# Designing a nanobody against a cupin domain protein

The target is a cupin type-2 domain-containing protein from Actinomycetes.

Target sequence: MSPIDLFDRAVHLLPDGTVESGERRMATDGGGWQLAVFHVDSDADVHAEHWEMHPASDEAVCCLRGSLRLYLRPDIAGAPETTVHLTAGTAFLVPRRRWHRFELDEPSDIMSIGLRGGTRQEPV

Starting nanobody, numbered sequentially along the chain: QVQLVESGGGLVQAGGSLRLSCAASGRTLSLYAMAWFRQAPGKEREFVAAVSQSGRTNYADSVKGRFTISRDNAKNTVFLQMNSLKPEDTAVYYCAARFYPSRSHSVGEYDYWGQGTQVTVSS

This is the structural model for those sequences.
Amino acid sequence: MSPIDLFDRAVHLLPDGTVESGERRMATDGGGWQLAVFHVDSDADVHAEHWEMHPASDEAVCCLRGSLRLYLRPDIAGAPETTVHLTAGTAFLVPRRRWHRFELDEPSDIMSIGLRGGTRQEPV
Amino acid sequence: QVQLVESGGGLVQAGGSLRLSCAASGRTLSLYAMAWFRQAPGKEREFVAAVSQSGRTNYADSVKGRFTISRDNAKNTVFLQMNSLKPEDTAVYYCAARFYPSRSHSVGEYDYWGQGTQVTVSS
């Protein structure tokens, strides 16, 4: 069994405990967790103009290389955004249903672990 | 969810030109990298051209120099200008959208697909 290239394929963690490789996808119809790794070069690559929200699970967002900022949208209108800086070797756990977005400090490698069922996006 | 609808296909003589359009609804195209794929009868769906969220383009070797992909995010539309058409370009052409960045252009990386538009190039 050969290693998989994480920049080309995702790891899918299925409810029955099966672990398999698959395509990196925005939505997972099987309900399984996706571990996906991305090389990102610009704010467009991280969809910086949109908020994202995952209702089905908390999400681990990990910086493997580089540096980026994660913004949490406040629950109360008018309150300031919360900013989390992620540098290589750090992770932040985004609670489910929390709207968040990203901007890059530099080209980065990011890992995301979560359930993407029901994921939504909204313009900033 | 984004819905994609292709148009502009048809019958054209070899050496001619066609412009395909892909209209999106439901979500703004600025979220997505967009691509055109094609499928001839009895063949697998193959990559033709892509344009990233930032506007970077990529083309299959077989169409480079003849086809041009472009996007108009204000009109929520992506285009494929096909010049110098050859009989081997005959296929159903599909518009596709993906959310995540990827260096590959495999079919499995694209989350949303149109229903396709037929292009037929006669000798």

Every structure and change in binding described here is a computed prediction, not a measurement.

## Across the CDR loops

Is the S54R+Y100R variant better than the starting design, worse, or tied? Worse, by prediction. It replaces a small hydroxyl in CDR2 and an aromatic ring in CDR3 with long, positive arginines. Neither design can be placed reliably on the target, so no contact explains the drop, and the start remains the current lead.

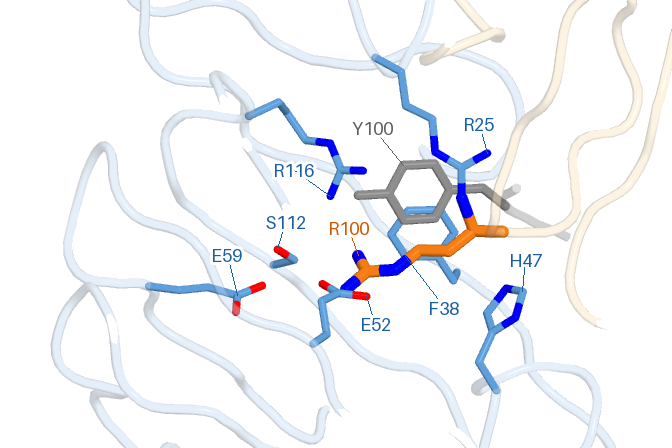
Y100R near target Arg25, Phe38, His47 and Arg116, with the old side chain gray, the new one orange and target residues blue. In every panel, a dashed line is a polar contact in that particular model; the text follows the consensus of the predictions, so the two can differ.

Does R27Y+Y32K hurt binding? Yes, it is predicted to. The pair trades a positive charge for a ring at one CDR1 position and does the reverse at another. The binding mode is still uncertain, leaving no contacts to interpret, and both substitutions are dropped.

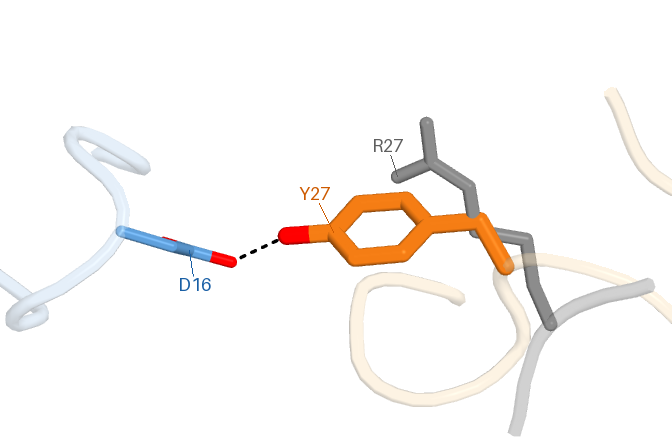
R27Y near target Asp16, with the old binder overlaid on the new pose.

Is T28A+S104K an upgrade over the current lead? Yes, a predicted upgrade, and it becomes the current lead. A defined pose now emerges: Ala28 in CDR1 grazes target His50, while Lys104 in CDR3 rests against target Asp8 and forms a salt bridge with it. Pairing opposite charges may help locate the loop, though the two substitutions cannot be credited separately.

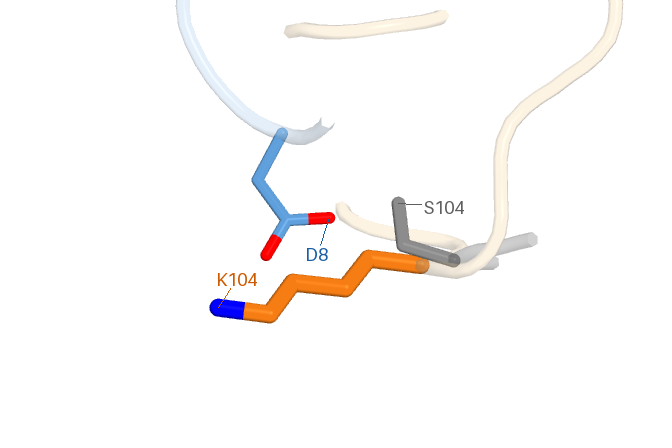
S104K beside target Asp8.

## Around target His47

What happens to binding when the nanobody carries R27K+Q53N? It is predicted to improve, so both are kept. In CDR1, Arg27 lies close to target Arg120, a like charge, whereas Lys27 hydrogen-bonds to target Gln121. In CDR2, the shorter Asn53 still packs against target Ala44 but lacks the glutamine's hydrogen bond to target His47. Elsewhere, binder Arg56 gains a salt bridge with target Asp45, and binder Pro101 meets target Val40. Less repulsion and these additions plausibly outweigh the lost bond.

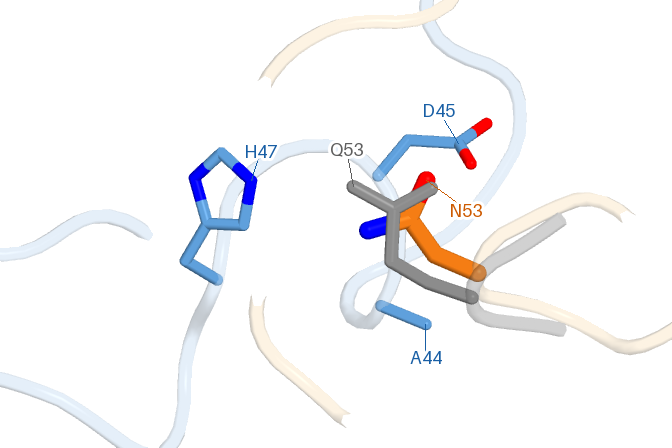
Q53N beside target Ala44, Asp45 and His47.

What is the net effect of L31F+S54T+R103N, one substitution in each CDR? A large net loss in predicted binding, and the current lead stays. The variant has no reliable pose. In the current lead, Leu31 fits against target His47, His50 and Gln121, with a backbone hydrogen bond to His47. Binder Ser54 only brushes target Ser42 and Ala44, and binder Arg103 only brushes target Phe7. A rigid phenyl ring may fit poorly in leucine's place, but the other substitutions could also be responsible.

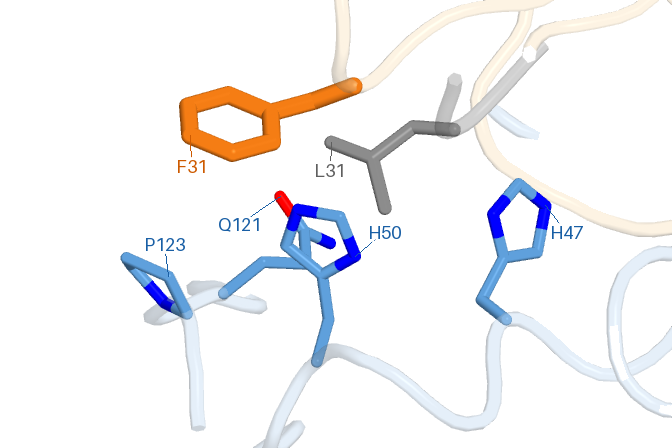
L31F among target His47, His50, Gln121 and Pro123.

## CDR3 and the target's charged loops

Is F99D+S106R+E109N, all in CDR3, a help, a hindrance or neither? A help, by prediction, and all three are carried forward. Binder Phe99 packs against target His47, Glu52, Arg116 and Gln121; Asp99 leans on target Met26 instead and keeps the backbone hydrogen bond to His47. Binder Ser106 has no lasting contact, but Arg106 forms salt bridges with target Asp8 and Glu23, despite nearby Arg9. Binder Glu109 pairs with target Arg24 but sits near the like-charged Glu23; neutral Asn109 gives up the pairing and hydrogen-bonds to Glu23.

Binder Pro101 and Ser102 also gain hydrogen bonds to target Arg24 and Phe7, while some contacts go, including binder Arg56's bridge to target Asp45. A better match to the acidic Asp8 and Glu23 is a reasonable explanation for the gain.

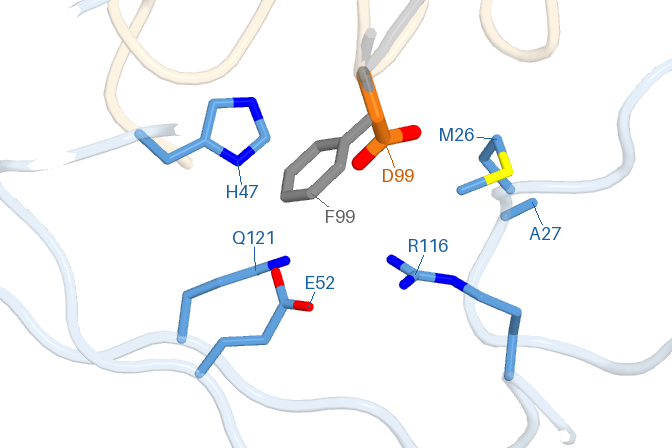
F99D amid target Met26, His47, Glu52, Arg116 and Gln121.

Does G55E+K104S come out better, worse or tied? Better in predicted binding, making it the current lead. Position 55 in CDR2 has no lasting target contact as glycine or glutamate. Position 104 returns to serine and hydrogen-bonds to target Asp8, which the lysine by now only rests against. Binder Ser102 also bonds to Asp8, and binder Arg56 and Arg103 gain salt bridges with target Asp45 and Asp5, respectively. With binder Arg106 already pairing with Asp8, the lysine may have become redundant.

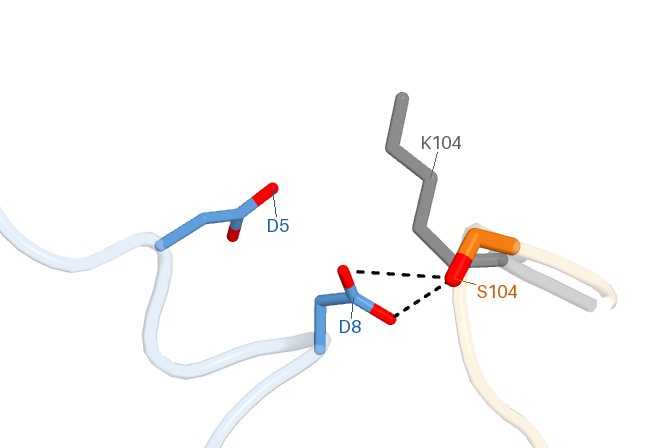
K104S near target Asp5 and Asp8.

Does R106K+G108V, both in CDR3, hurt binding? Yes, badly, according to the prediction, so neither is kept. Lys106 retains the salt bridge to target Asp8 but loses the one to Glu23. Val108 only skims target Arg9 and Glu23, little more than the glycine does. Binder Asn109 loses its bond to Glu23, and binder Asp111 leaves target Ala27. Arginine's broad guanidinium group may span the acids as lysine cannot, though replacing a flexible glycine could also distort the loop.

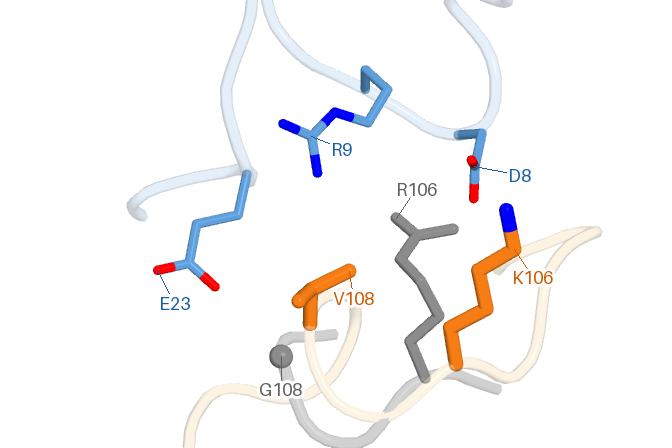
R106K+G108V beside target Asp8, Arg9 and Glu23.

## Along the wider interface

Is L31Q+S102I an upgrade over the current lead? No, it is a steep predicted downgrade and is set aside. No dependable pose remains. Glutamine puts a polar amide where binder Leu31 packs against target His47, His50 and Gln121, and isoleucine removes the hydroxyl suited to binder Ser102's hydrogen bond with target Asp8. Either could matter, although Leu31 has now been replaced in two large losses.

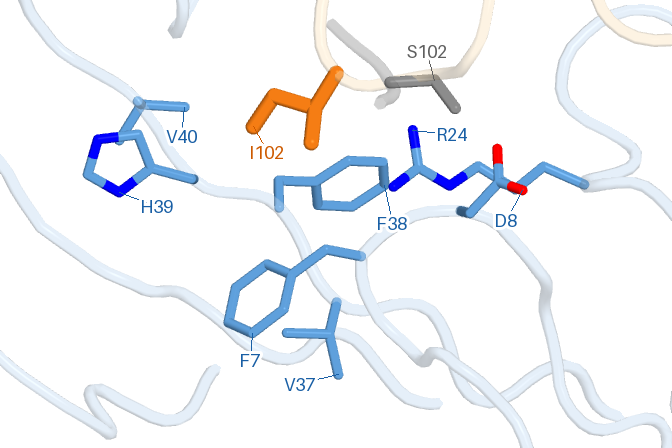
S102I near target Phe7, Asp8, Arg24 and Phe38, with the variant overlaid on the earlier design's pose.

What happens to binding with D111M alone? It is predicted to stay about level, and the current lead keeps its aspartate. This CDR3 residue packs against target Ala27, while the longer, uncharged methionine lies against target Arg24 and Arg25. Binder Arg103 and Arg106 gain hydrogen bonds to the target backbone at Phe7 and Asp8, but binder Ser54 and Asn109 lose bonds to target Asp45 and Glu23. The exchanges appear to cancel, suggesting that charge is not essential at position 111.

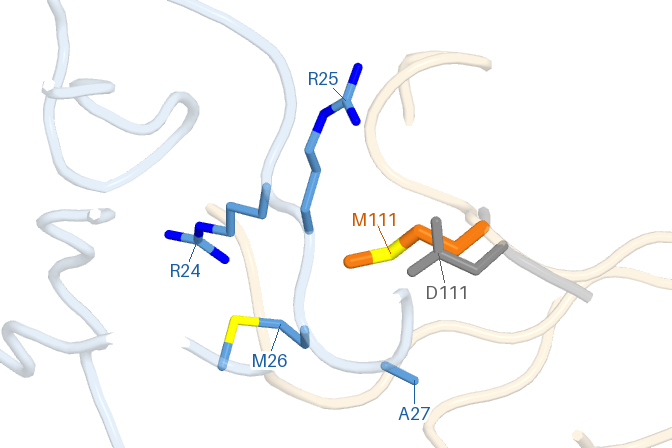
D111M beside target Arg24, Arg25, Met26 and Ala27.

What is the net effect of A33S+H105F? A net gain in predicted binding, and both join the current lead. Neither position 33 in CDR1 nor position 105 in CDR3 holds a lasting target contact, before or after. Binder Arg106 gains a hydrogen bond to the backbone of target Asp8, but binder Arg56 loses contacts with target Asp41 and Asp45, and binder Ser102 loses its bond to Asp8. The contacts do not explain the gain; an effect on loop shape is possible.

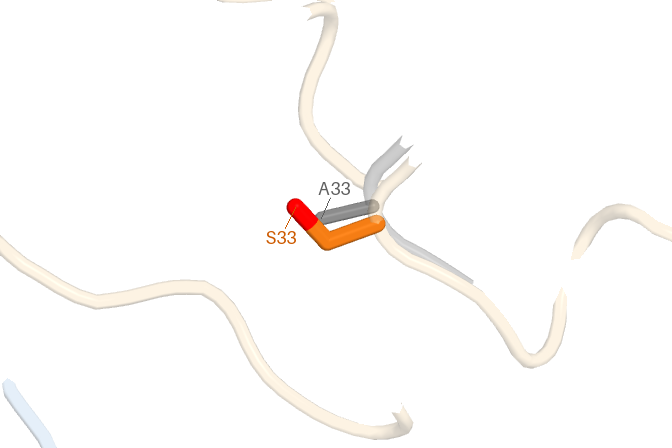
A33S, with no target residue close enough to be drawn.

Would you call S54T+D111V a help, a hindrance or neither? A major hindrance, by prediction, so the current lead stands. The variant cannot be placed with confidence. Binder Ser54 hydrogen-bonds through backbone and side chain to Asp45, in a target helix, and binder Asp111 rests on target Ala27. Threonine and valine both branch close to the backbone, which may crowd these sites. S54T has now appeared in two large losses and position 111 tolerates methionine, so suspicion leans toward threonine, without clearing valine.

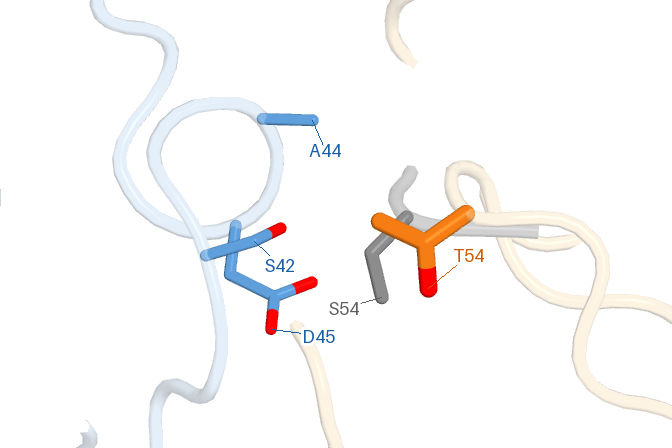
S54T beside target Ser42, Ala44 and Asp45.

## CDR3 along target Asp8 and Glu23 to Ala27

Is S102G+R106S better, worse or tied? Far worse in predicted binding, and it is discarded. Binder position 102 only grazes target Phe7 and Arg24, as serine or glycine. Position 106 changes much more: serine loses the arginine's salt bridges to target Asp8 and Glu23, its bond to the Asp8 backbone and its packing against Arg9. Binder Asn109 also lets go of Glu23. As with the lysine variant, losing Arg106 is the likeliest cause, though it is not isolated.

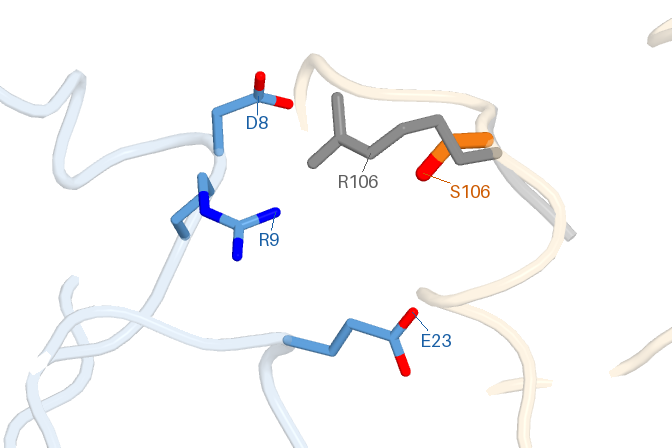
R106S beside target Asp8, Arg9 and Glu23.

Does Y112E hurt binding? No, it is predicted to help, and this variant becomes the current lead. At the end of CDR3, Tyr112 packs against target Ala27, whereas Glu112 packs against target Met26. Binder Tyr32 takes over from Tyr100 against Met26, binder Asn53 gains a hydrogen bond to target His47, and binder Asp99 gains a salt bridge with target Arg24. The gain belongs to this one substitution, but since the glutamate forms no salt bridge itself, it probably works by letting other residues settle.

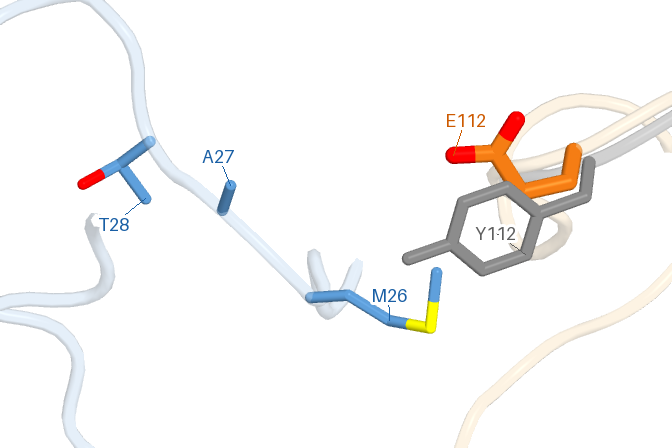
Y112E beside target Met26, Ala27 and Thr28.

Is R98N+N109L an upgrade? No, it is a large predicted downgrade, and neither is adopted. The pose becomes uncertain. Binder Arg98 sits near target Arg24, so removing its charge might seem attractive, but it may also support CDR3 from the loop's base. Leucine, meanwhile, cannot reproduce binder Asn109's side-chain hydrogen bond to target Glu23. The two effects cannot be separated.

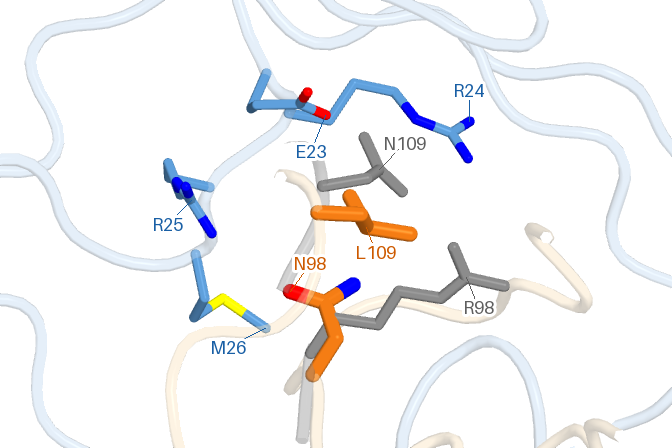
R98N+N109L near target Glu23, Arg24, Arg25 and Met26.

What happens to binding with N109Y alone? It is predicted to deteriorate sharply, so Asn109 stays. The tyrosine hydrogen-bonds to the target backbone at Asp8 and Arg9 and packs against both and Glu23, while binder Ser102 gains a bond to the backbone of target Phe7. Yet the hydrogen bond to Glu23 disappears, along with binder Asp99's bridge to target Arg24 and binder Tyr32's packing on target Met26. The ring may win local contacts by displacing the loop. Together with the leucine variant, this suggests a preference for a compact polar residue.

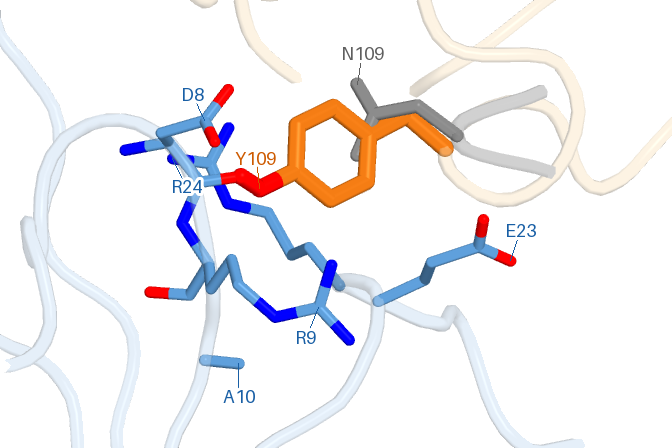
N109Y among target Asp8, Arg9, Glu23 and Arg24.

## What this target wants from a binder

The best design carries R27K+T28A+A33S+Q53N+G55E+F99D+H105F+S106R+E109N+Y112E. It has a confidently modelled interface and is predicted to bind far better than the start.

Final sequence: QVQLVESGGGLVQAGGSLRLSCAASGKALSLYSMAWFRQAPGKEREFVAAVSNSERTNYADSVKGRFTISRDNAKNTVFLQMNSLKPEDTAVYYCAARDYPSRSFRVGNYDEWGQGTQVTVSS

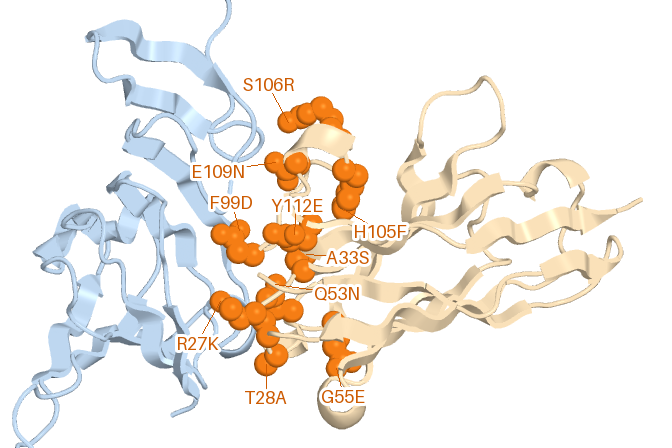
The final complex, with the target pale blue, the binder pale orange and side chains that differ from the start as orange spheres.

The predictions favor a CDR3 that matches the target's alternating charges. Binder Arg106 spans target Asp8 and Glu23, with the small amide of Asn109 also bonding to Glu23. Binder Arg103 pairs with target Asp5, and binder Asp99 with target Arg24 and Arg116. Binder Asp111 pairs with target Arg25, though methionine did about as well there in an earlier design. Glutamate is preferred to tyrosine at binder position 112, beside target Met26.

In CDR1, the predictions favor aliphatic Leu31 against target His47, His50 and Gln121, with Lys27 bonding to Gln121. In CDR2, they favor the small polar Asn53 and Ser54 at target His47 and Asp45, with Arg56 pairing with target Asp41. Binder Tyr32 and Tyr100 supply aromatic packing, on target Met26 and on target Phe38 and His47, respectively.

The clearest thing to avoid is a bulky ring at binder position 109. Replacing Leu31 or Arg106, or branching Ser54, also accompanies large predicted losses, though always alongside other substitutions. A new side chain is best judged by what happens across the whole interface, since extra contacts of its own can come at the expense of others.